# Reshaping a minibinder for a Bacillaceae DUF2624 domain-containing protein

The surface this binder covers on its target, a DUF2624 domain-containing protein from Bacillaceae, is mostly helical, with aliphatic and aromatic side chains lying among lysines and glutamines.

Target sequence: MKILTMNIYQQIINQKLKTLTPDDLMKYGKQYDIYVSKQQATNVLKLIRKNKNINIFNPDEKNQLLREIARVTSPEVARKLNQLFIKFTS

Starting minibinder, 91 residues: SPLTNFMIEAMLAFLSPPPKNFFLLLMLVLIFMKYGGGENPDLQDFNSILEKAYFEYKRRKRERGEEDDEDDLDLDELAEILKEEKKKYNQ

Predicted complex (target, then binder):
Amino acid sequence: MKILTMNIYQQIINQKLKTLTPDDLMKYGKQYDIYVSKQQATNVLKLIRKNKNINIFNPDEKNQLLREIARVTSPEVARKLNQLFIKFTS
Amino acid sequence: SPLTNFMIEAMLAFLSPPPKNFFLLLMLVLIFMKYGGGENPDLQDFNSILEKAYFEYKRRKRERGEEDDEDDLDLDELAEILKEEKKKYNQ
């Protein structure tokens, strides 16, 4: 039951990730004053797809993902993403 | 329940084309996945409704003679079926 429900959630999220484009990511970032180039958005999407099984509620796993995002974008982008995460999870 | 209806609406928004606040909805879904497996009794009704919608989606695919492909989930159809299940739940 629980494993089946998690499998359903995973299928939905995987399908949504397939259709998410760099332009979509730029548009959503802009809503939160996060500005990235198309190449940066492309690289962030690659990181997210590579790390889709990460537990972002584990501080070490979250911080490692944020460091990789900072590398392909900027420390400012990573800082803003972390602030957004804290805002919506606290 | 108000929580169940809120979760149904959040999922419907997530299944649709990107809404203007897509990142917030994605974060809510990720939080839900961490805490929302059937261990949280407050979410059991929502999980049951989602499961019913998913199994009805699969049943309709089988009736059409389509292959059950986990990697090709039609989110628009799933959303329509979830809307039908929401109406049944609120009767």
């Amino acid at each position: 039951m629980k494993i089946l429900t998690m499998n359903i959630y995973q299928q939905i999220i995987n399908q949504k990730l397939k259709t998410l484009t760099p332009d979509d990511l730029m548009k959503y970032g802009k809503q939160y004053d996060i500005y990235v180039s198309k190449q940066q958005a492309t690289n962030v999407l690659k990181l997210i797809r590579k790390n889709k099984n990460i537990n972002i509620f584990n501080p070490d796993e979250k911080n490692q993902l944020l460091r990789e995002i900072a590398r392909v974008t900027s420390p400012e982008v990573a800082r803003k993403l972390n602030q957004l995460f804290i805002k919506f999870t606290s | 329940s108000p929580l169940t209806n809120f979760m149904i609406e959040a999922m419907l928004a997530f299944l649709s084309p990107p809404p203007k606040n897509f990142f917030l909805l994605l974060m809510l879904v990720l939080i839900f996945m961490k805490y929302g497996g059937g261990e949280n009794p407050d979410l059991q009704d929502f999980n049951s409704i989602l499961e019913k919608a998913y199994f009805e989606y699969k049943r309709r695919k089988r009736e059409r003679g389509e292959e059950d492909d986990e990697d090709d989930l039609d989110l628009d159809e799933l959303a329509e079926i979830l809307k039908e299940e929401k109406k049944k739940y609120n009767q």

All structures and binding effects here are computed estimates, untested by experiment. Each candidate makes substitutions in the parent sequence, meaning the best binder so far.

## F to M at position 22, F to I at 23, L to H at 73

Binder F22 rests on target L20 and Y28, F23 on target Y32 and L84, and L73 on target Q11 and I12. Is replacing all three harmful or helpful?

Harmful, the prediction suggests. No reliable bound structure emerges, so no single substitution can be blamed.

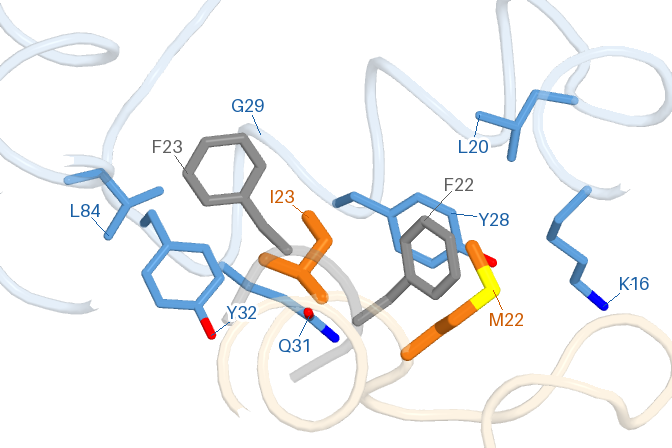
F to M at 22 and F to I at 23 near target L20, Y28, Y32 and L84, with old side chains gray, new ones orange and target residues blue. Throughout, dashed lines are the polar contacts of just the one model drawn; the description keeps to bonds found in a majority of the models.

## P to S at position 18, F to K at 22, L to K at 50

Binder P18 grazes target Y28, F22 meets target L20 and Y28, and L50 meets target I8 and Y9. Do these substitutions hurt binding?

Yes, predicted binding suffers, and the binder's placement is uncertain. Two lysines facing nonpolar surfaces are a plausible cause.

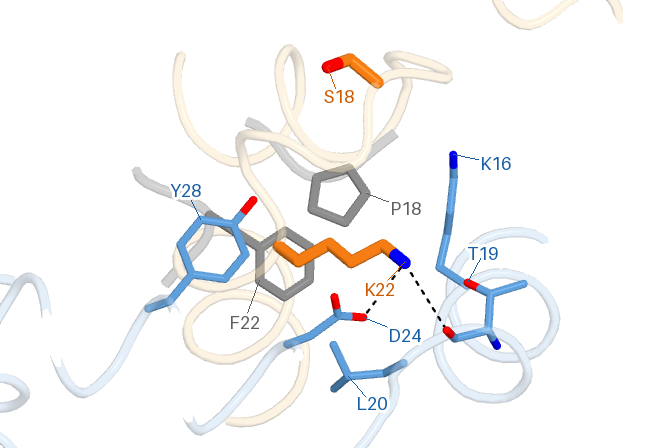
P to S at 18 and F to K at 22 near target L20 and Y28.

## E to H at position 39

Binder loop residue E39 forms a salt bridge with target K2. Which way, if any, does histidine move binding?

Neither way appreciably, as modeled, so the parent sequence stays. H39 makes no lasting target contact, suggesting the salt bridge contributes little.

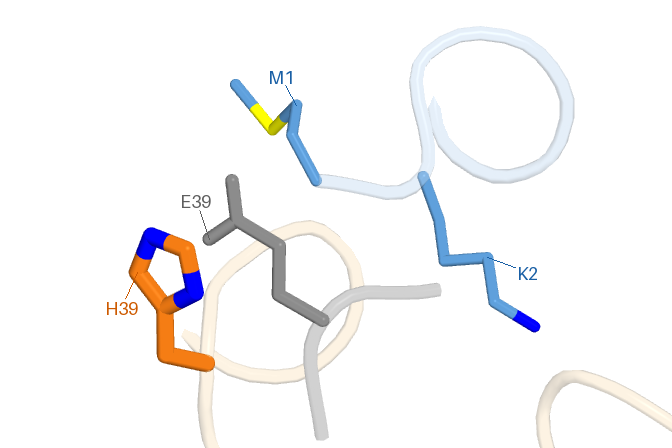
E to H at 39 near target M1 and K2.

## K to R at position 20

Binder K20, in a loop, shares a backbone hydrogen bond with target Q31. Is arginine harmful or helpful?

Neither, apparently: predicted binding is similar, and the substitution is not kept. R20 only brushes Q31, so that bond seems dispensable.

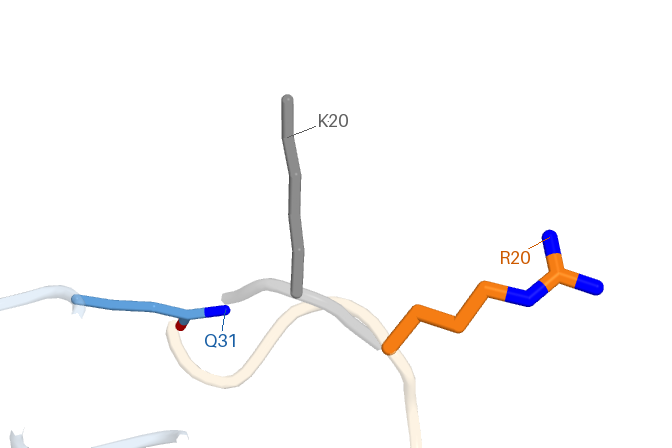
K to R at 20 near target Q31.

## L to K at position 50

L50, in the binder's third helix, lies against target I8 and Y9. Does lysine alone hurt binding?

Yes, it hurts computed binding. The complex is too uncertain to read, but burying a charge against those side chains is probably costly.

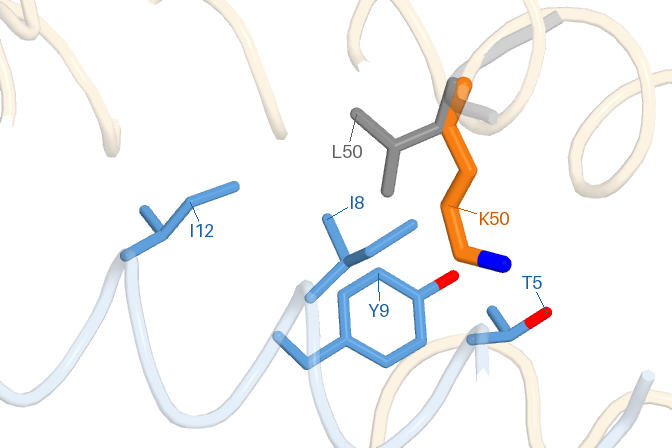
L to K at 50, overlaid on the parent's pose, near target I8 and Y9.

## L to Q at position 73

Binder loop residue L73 touches target Q11 and I12 and has a backbone hydrogen bond to target Q15. Which way does glutamine move binding?

Downward: predicted binding deteriorates, with no dependable pose. Glutamine offers the same backbone, so losing the nonpolar side chain is the likelier cause.

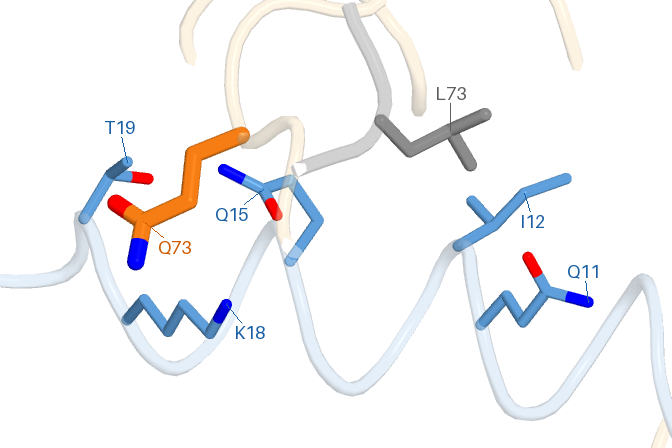
L to Q at 73, overlaid on the parent's pose, near target Q11, I12 and Q15.

## L to A at position 3, F to V at 32, N to D at 40

F32, in the binder's second helix, contacts target Y9, while binder L3 and N40 have no regular target partners. Is this combination harmful or helpful?

Helpful, by prediction, and it becomes the parent sequence. V32 still meets Y9, and binder G37 gains a hydrogen bond with target M1, backbone to backbone. The smaller valine may let the helix settle, though no substitution can be credited individually.

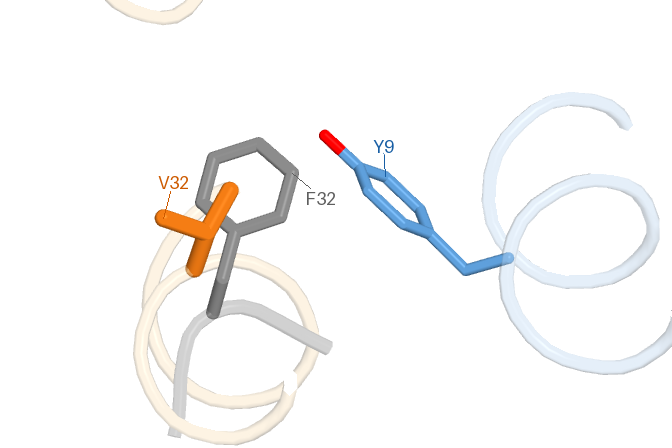
F to V at 32 near target Y9.

## E to F at position 51, L to E at 75

Binder E51 hydrogen-bonds to target T5 and touches I8. L75, in the binder's fourth helix, covers target I12, Q15 and K16. Does this pair hurt binding?

Yes, modeled binding weakens. F51 meets target M1, T5 and I8 without the hydrogen bond. E75 forms a salt bridge with K16 but leaves I12, as does binder L15. The new contacts apparently cannot repay those losses.

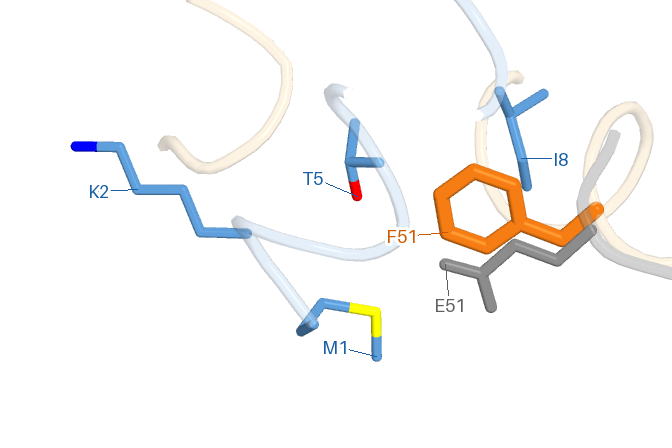
E to F at 51 near target M1, T5 and I8.

## D to V at position 68

Binder D68 sits in a loop without sustained target contact. Which way, if any, does valine move binding?

Sharply downward, in the prediction, leaving no trustworthy pose. Contacts do not explain this, though aspartate might support the loop's shape.

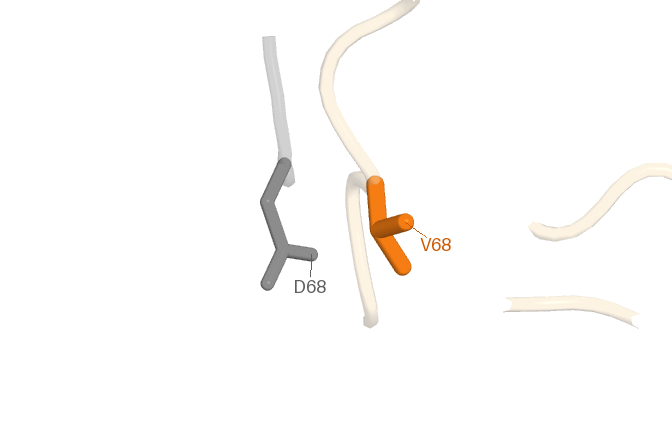
D to V at 68, with no target residue close enough to draw.

## S to E at position 16, F to Q at 22

Binder S16 has a backbone hydrogen bond to target K16, and F22 leans from the second helix onto target L20 and Y28. Is changing both harmful or helpful?

Very harmful, as computed. E16 and Q22 merely skim K16 and Y28, respectively, and the helix loses contacts with target I13 and F57. Removing the ring may loosen it, but either substitution could contribute.

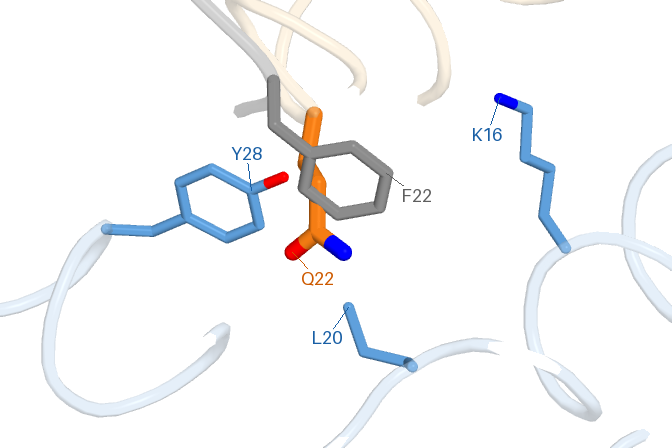
F to Q at 22 near target K16, L20 and Y28.

## S to R at position 16, P to D at 18

In one binder loop, S16 bonds through the backbone to target K16, and P18 lightly touches target Y28. Do these substitutions hurt binding?

No, they help predicted binding, and both carry forward. R16 keeps the backbone bond, while D18 adds a salt bridge to target K27 and a hydrogen bond to Y28. These may outweigh binder K20's lost bond to target Q31, although neither substitution is tested alone.

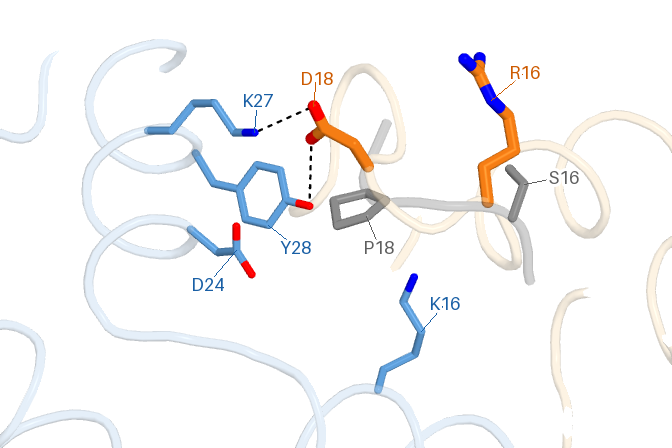
S to R at 16 and P to D at 18 near target K16, K27 and Y28.

## M to S at position 33, L to N at 73

Binder M33 nestles among target M6, Y9, Q10 and I13, and L73 against target Q11, I12 and Q15. Which way does binding move?

Steeply downward, as modeled, with no convincing placement. Both replacements are small and polar, and probably leave nonpolar surface uncovered.

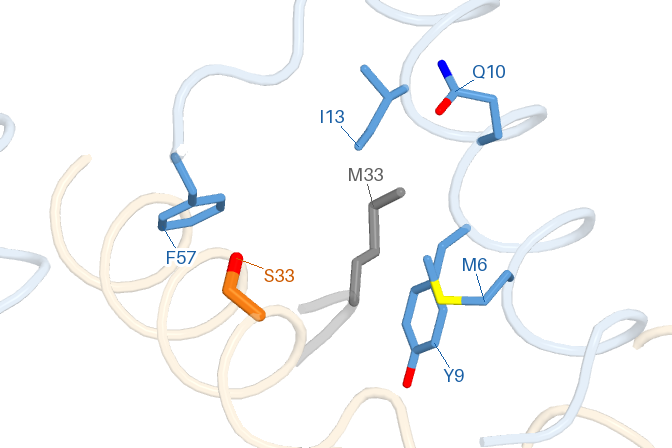
M to S at 33, overlaid on the parent's pose, near target M6, Y9, Q10 and I13.

## A to Q at position 10

A10, in the binder's first helix, has no consistent target contact. Is glutamine harmful or helpful?

Helpful, the calculation suggests, and it joins the parent sequence. Binder Q10 also lacks a steady target partner. Binder L75 registers a gained contact with target I12, one also seen in earlier parents, so the contacts offer little explanation.

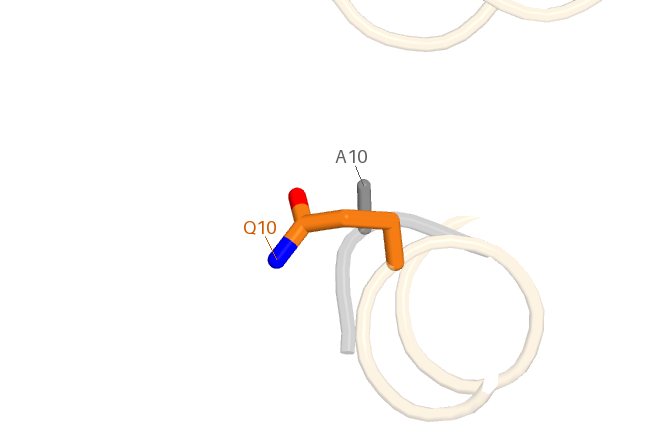
A to Q at 10, with no target residue close enough to draw.

## L to F at position 15, L to R at 75

Both binder leucines press on target I12, and L75 also reaches target Q15 and K16. Does replacing them hurt binding?

Yes, predicted binding falls greatly, and the pose is unresolved. Crowding around I12, or repulsion between arginine and K16, could be responsible.

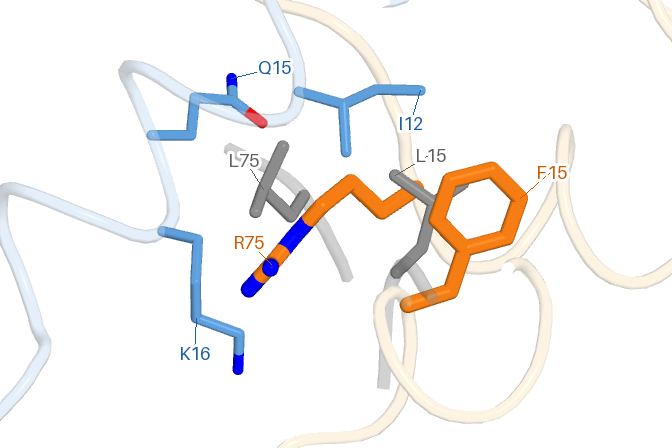
L to F at 15 and L to R at 75 near target I12, Q15 and K16.

## D to F at position 18, F to Y at 22

Binder D18 bonds with target K27 and Y28, close to the like-charged D24. Binder F22 contacts target K16, L20 and Y28. Which way does binding move?

Far downward, by prediction. F18 rests on D24 without either polar bond, Y22 loses L20, and the second helix sheds contacts with target I13, L25 and F85. The lost bonds and tyrosine's added hydroxyl are both plausible causes.

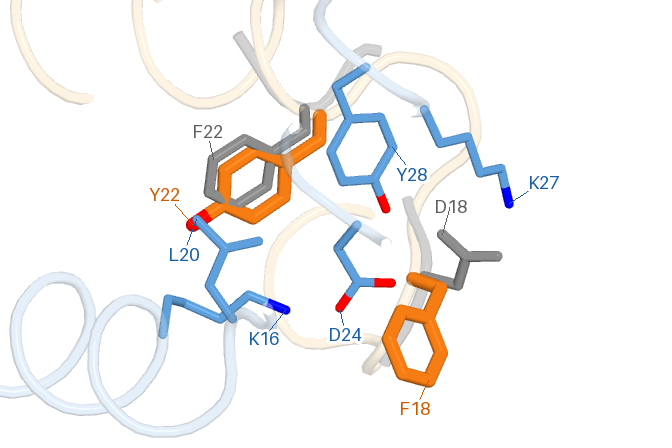
D to F at 18 and F to Y at 22 near target L20, D24, K27 and Y28.

## F to I at position 14, R to Q at 16, L to F at 73

Binder F14 and L73 both touch target I12. Backbone hydrogen bonds link binder F14 and R16 to target K16, and L73 to target Q15. Is this candidate harmful or helpful?

Strongly harmful, as modeled. The binder shifts: I14 leaves I12, F73 loses the Q15 bond, and binder D18 releases target K27 and Y28. New backbone bonds to Y28 apparently cannot offset the altered fit.

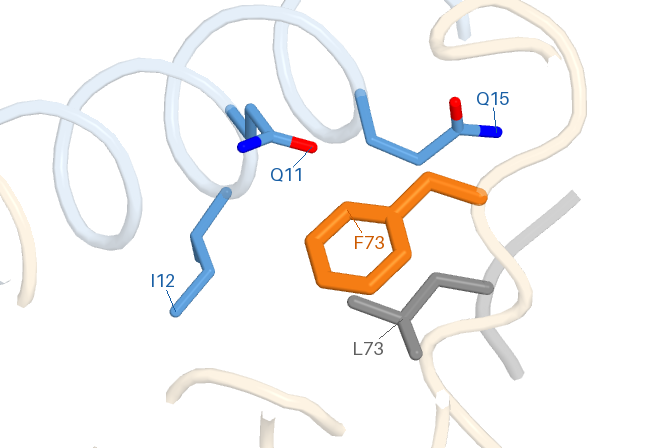
L to F at 73 near target Q11, I12 and Q15.

## L to F at position 75

Binder L75 lies across target I12, Q15 and K16. Does phenylalanine hurt binding?

Yes, computed binding declines. F75 keeps all three partners, but binder L15 loses target I12, and binder F23 trades target L25 and Y28 for F88. Despite some new contacts, the larger ring seems to disturb packing elsewhere.

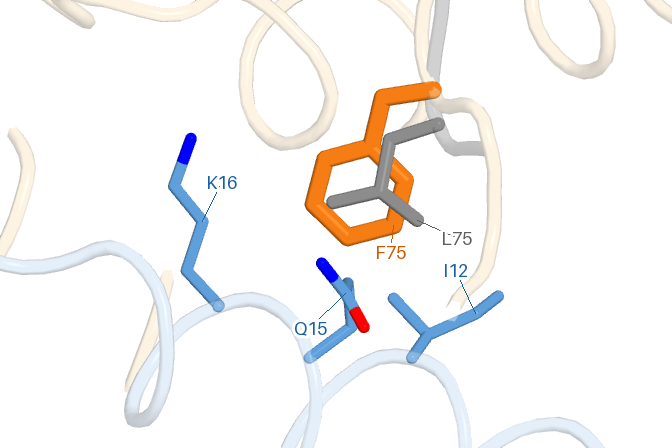
L to F at 75 near target I12, Q15 and K16.

## P to A at position 17, L to K at 78

Binder loop residue P17 grazes target K16 and Y28, while L78, in the fourth helix, meets target I12. Which way does binding move?

Markedly downward, in the prediction, with no reliable complex. A charge beside I12 is a likely liability, though losing proline may also loosen the loop.

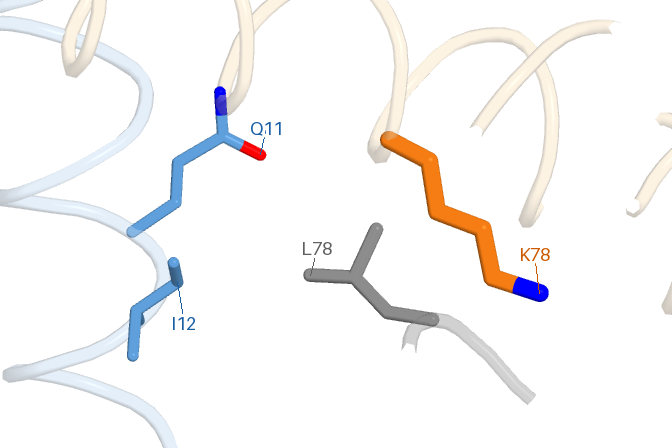
L to K at 78, overlaid on the parent's pose, near target Q11 and I12.

## What does this target want from a binder?

The best design combines L to A at position 3, A to Q at 10, S to R at 16, P to D at 18, F to V at 32 and N to D at 40. Its interface is confidently modeled, and its predicted binding is far better than the starting design's.

Final sequence: SPATNFMIEQMLAFLRPDPKNFFLLLMLVLIVMKYGGGEDPDLQDFNSILEKAYFEYKRRKRERGEEDDEDDLDLDELAEILKEEKKKYNQ

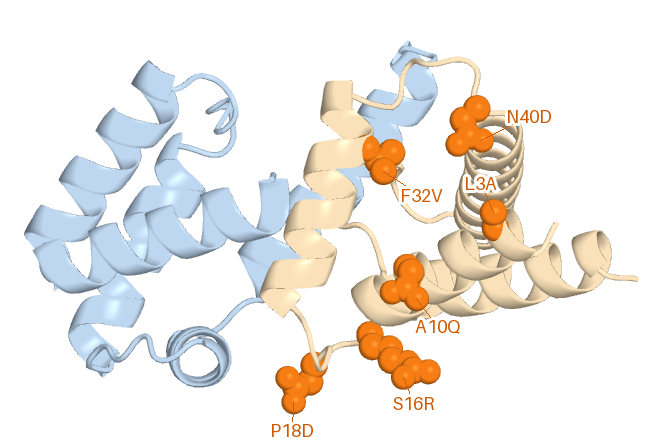
The final complex, with the target pale blue, the binder pale orange and side chains that differ from the start as orange spheres.

The predictions favor close nonpolar packing over target I8, Y9, I12 and I13. Single substitutions support leucine at binder positions 50, 73 and 75, where lysine, glutamine and phenylalanine, respectively, fare worse. Combined substitutions suggest, less directly, keeping binder F14, L15 and L78 around target I12, binder M33 against target Y9 and I13, and binder F22 and F23 around target Y28.

Among polar contacts, the predictions favor binder D18 facing target K27 and Y28, together with binder R16, while the salt bridge to target K2 appears optional. They also favor binder Q10 and D68, although neither steadily touches the target. They argue against putting charged or polar side chains on the nonpolar patch, or adding bulk beside target I12.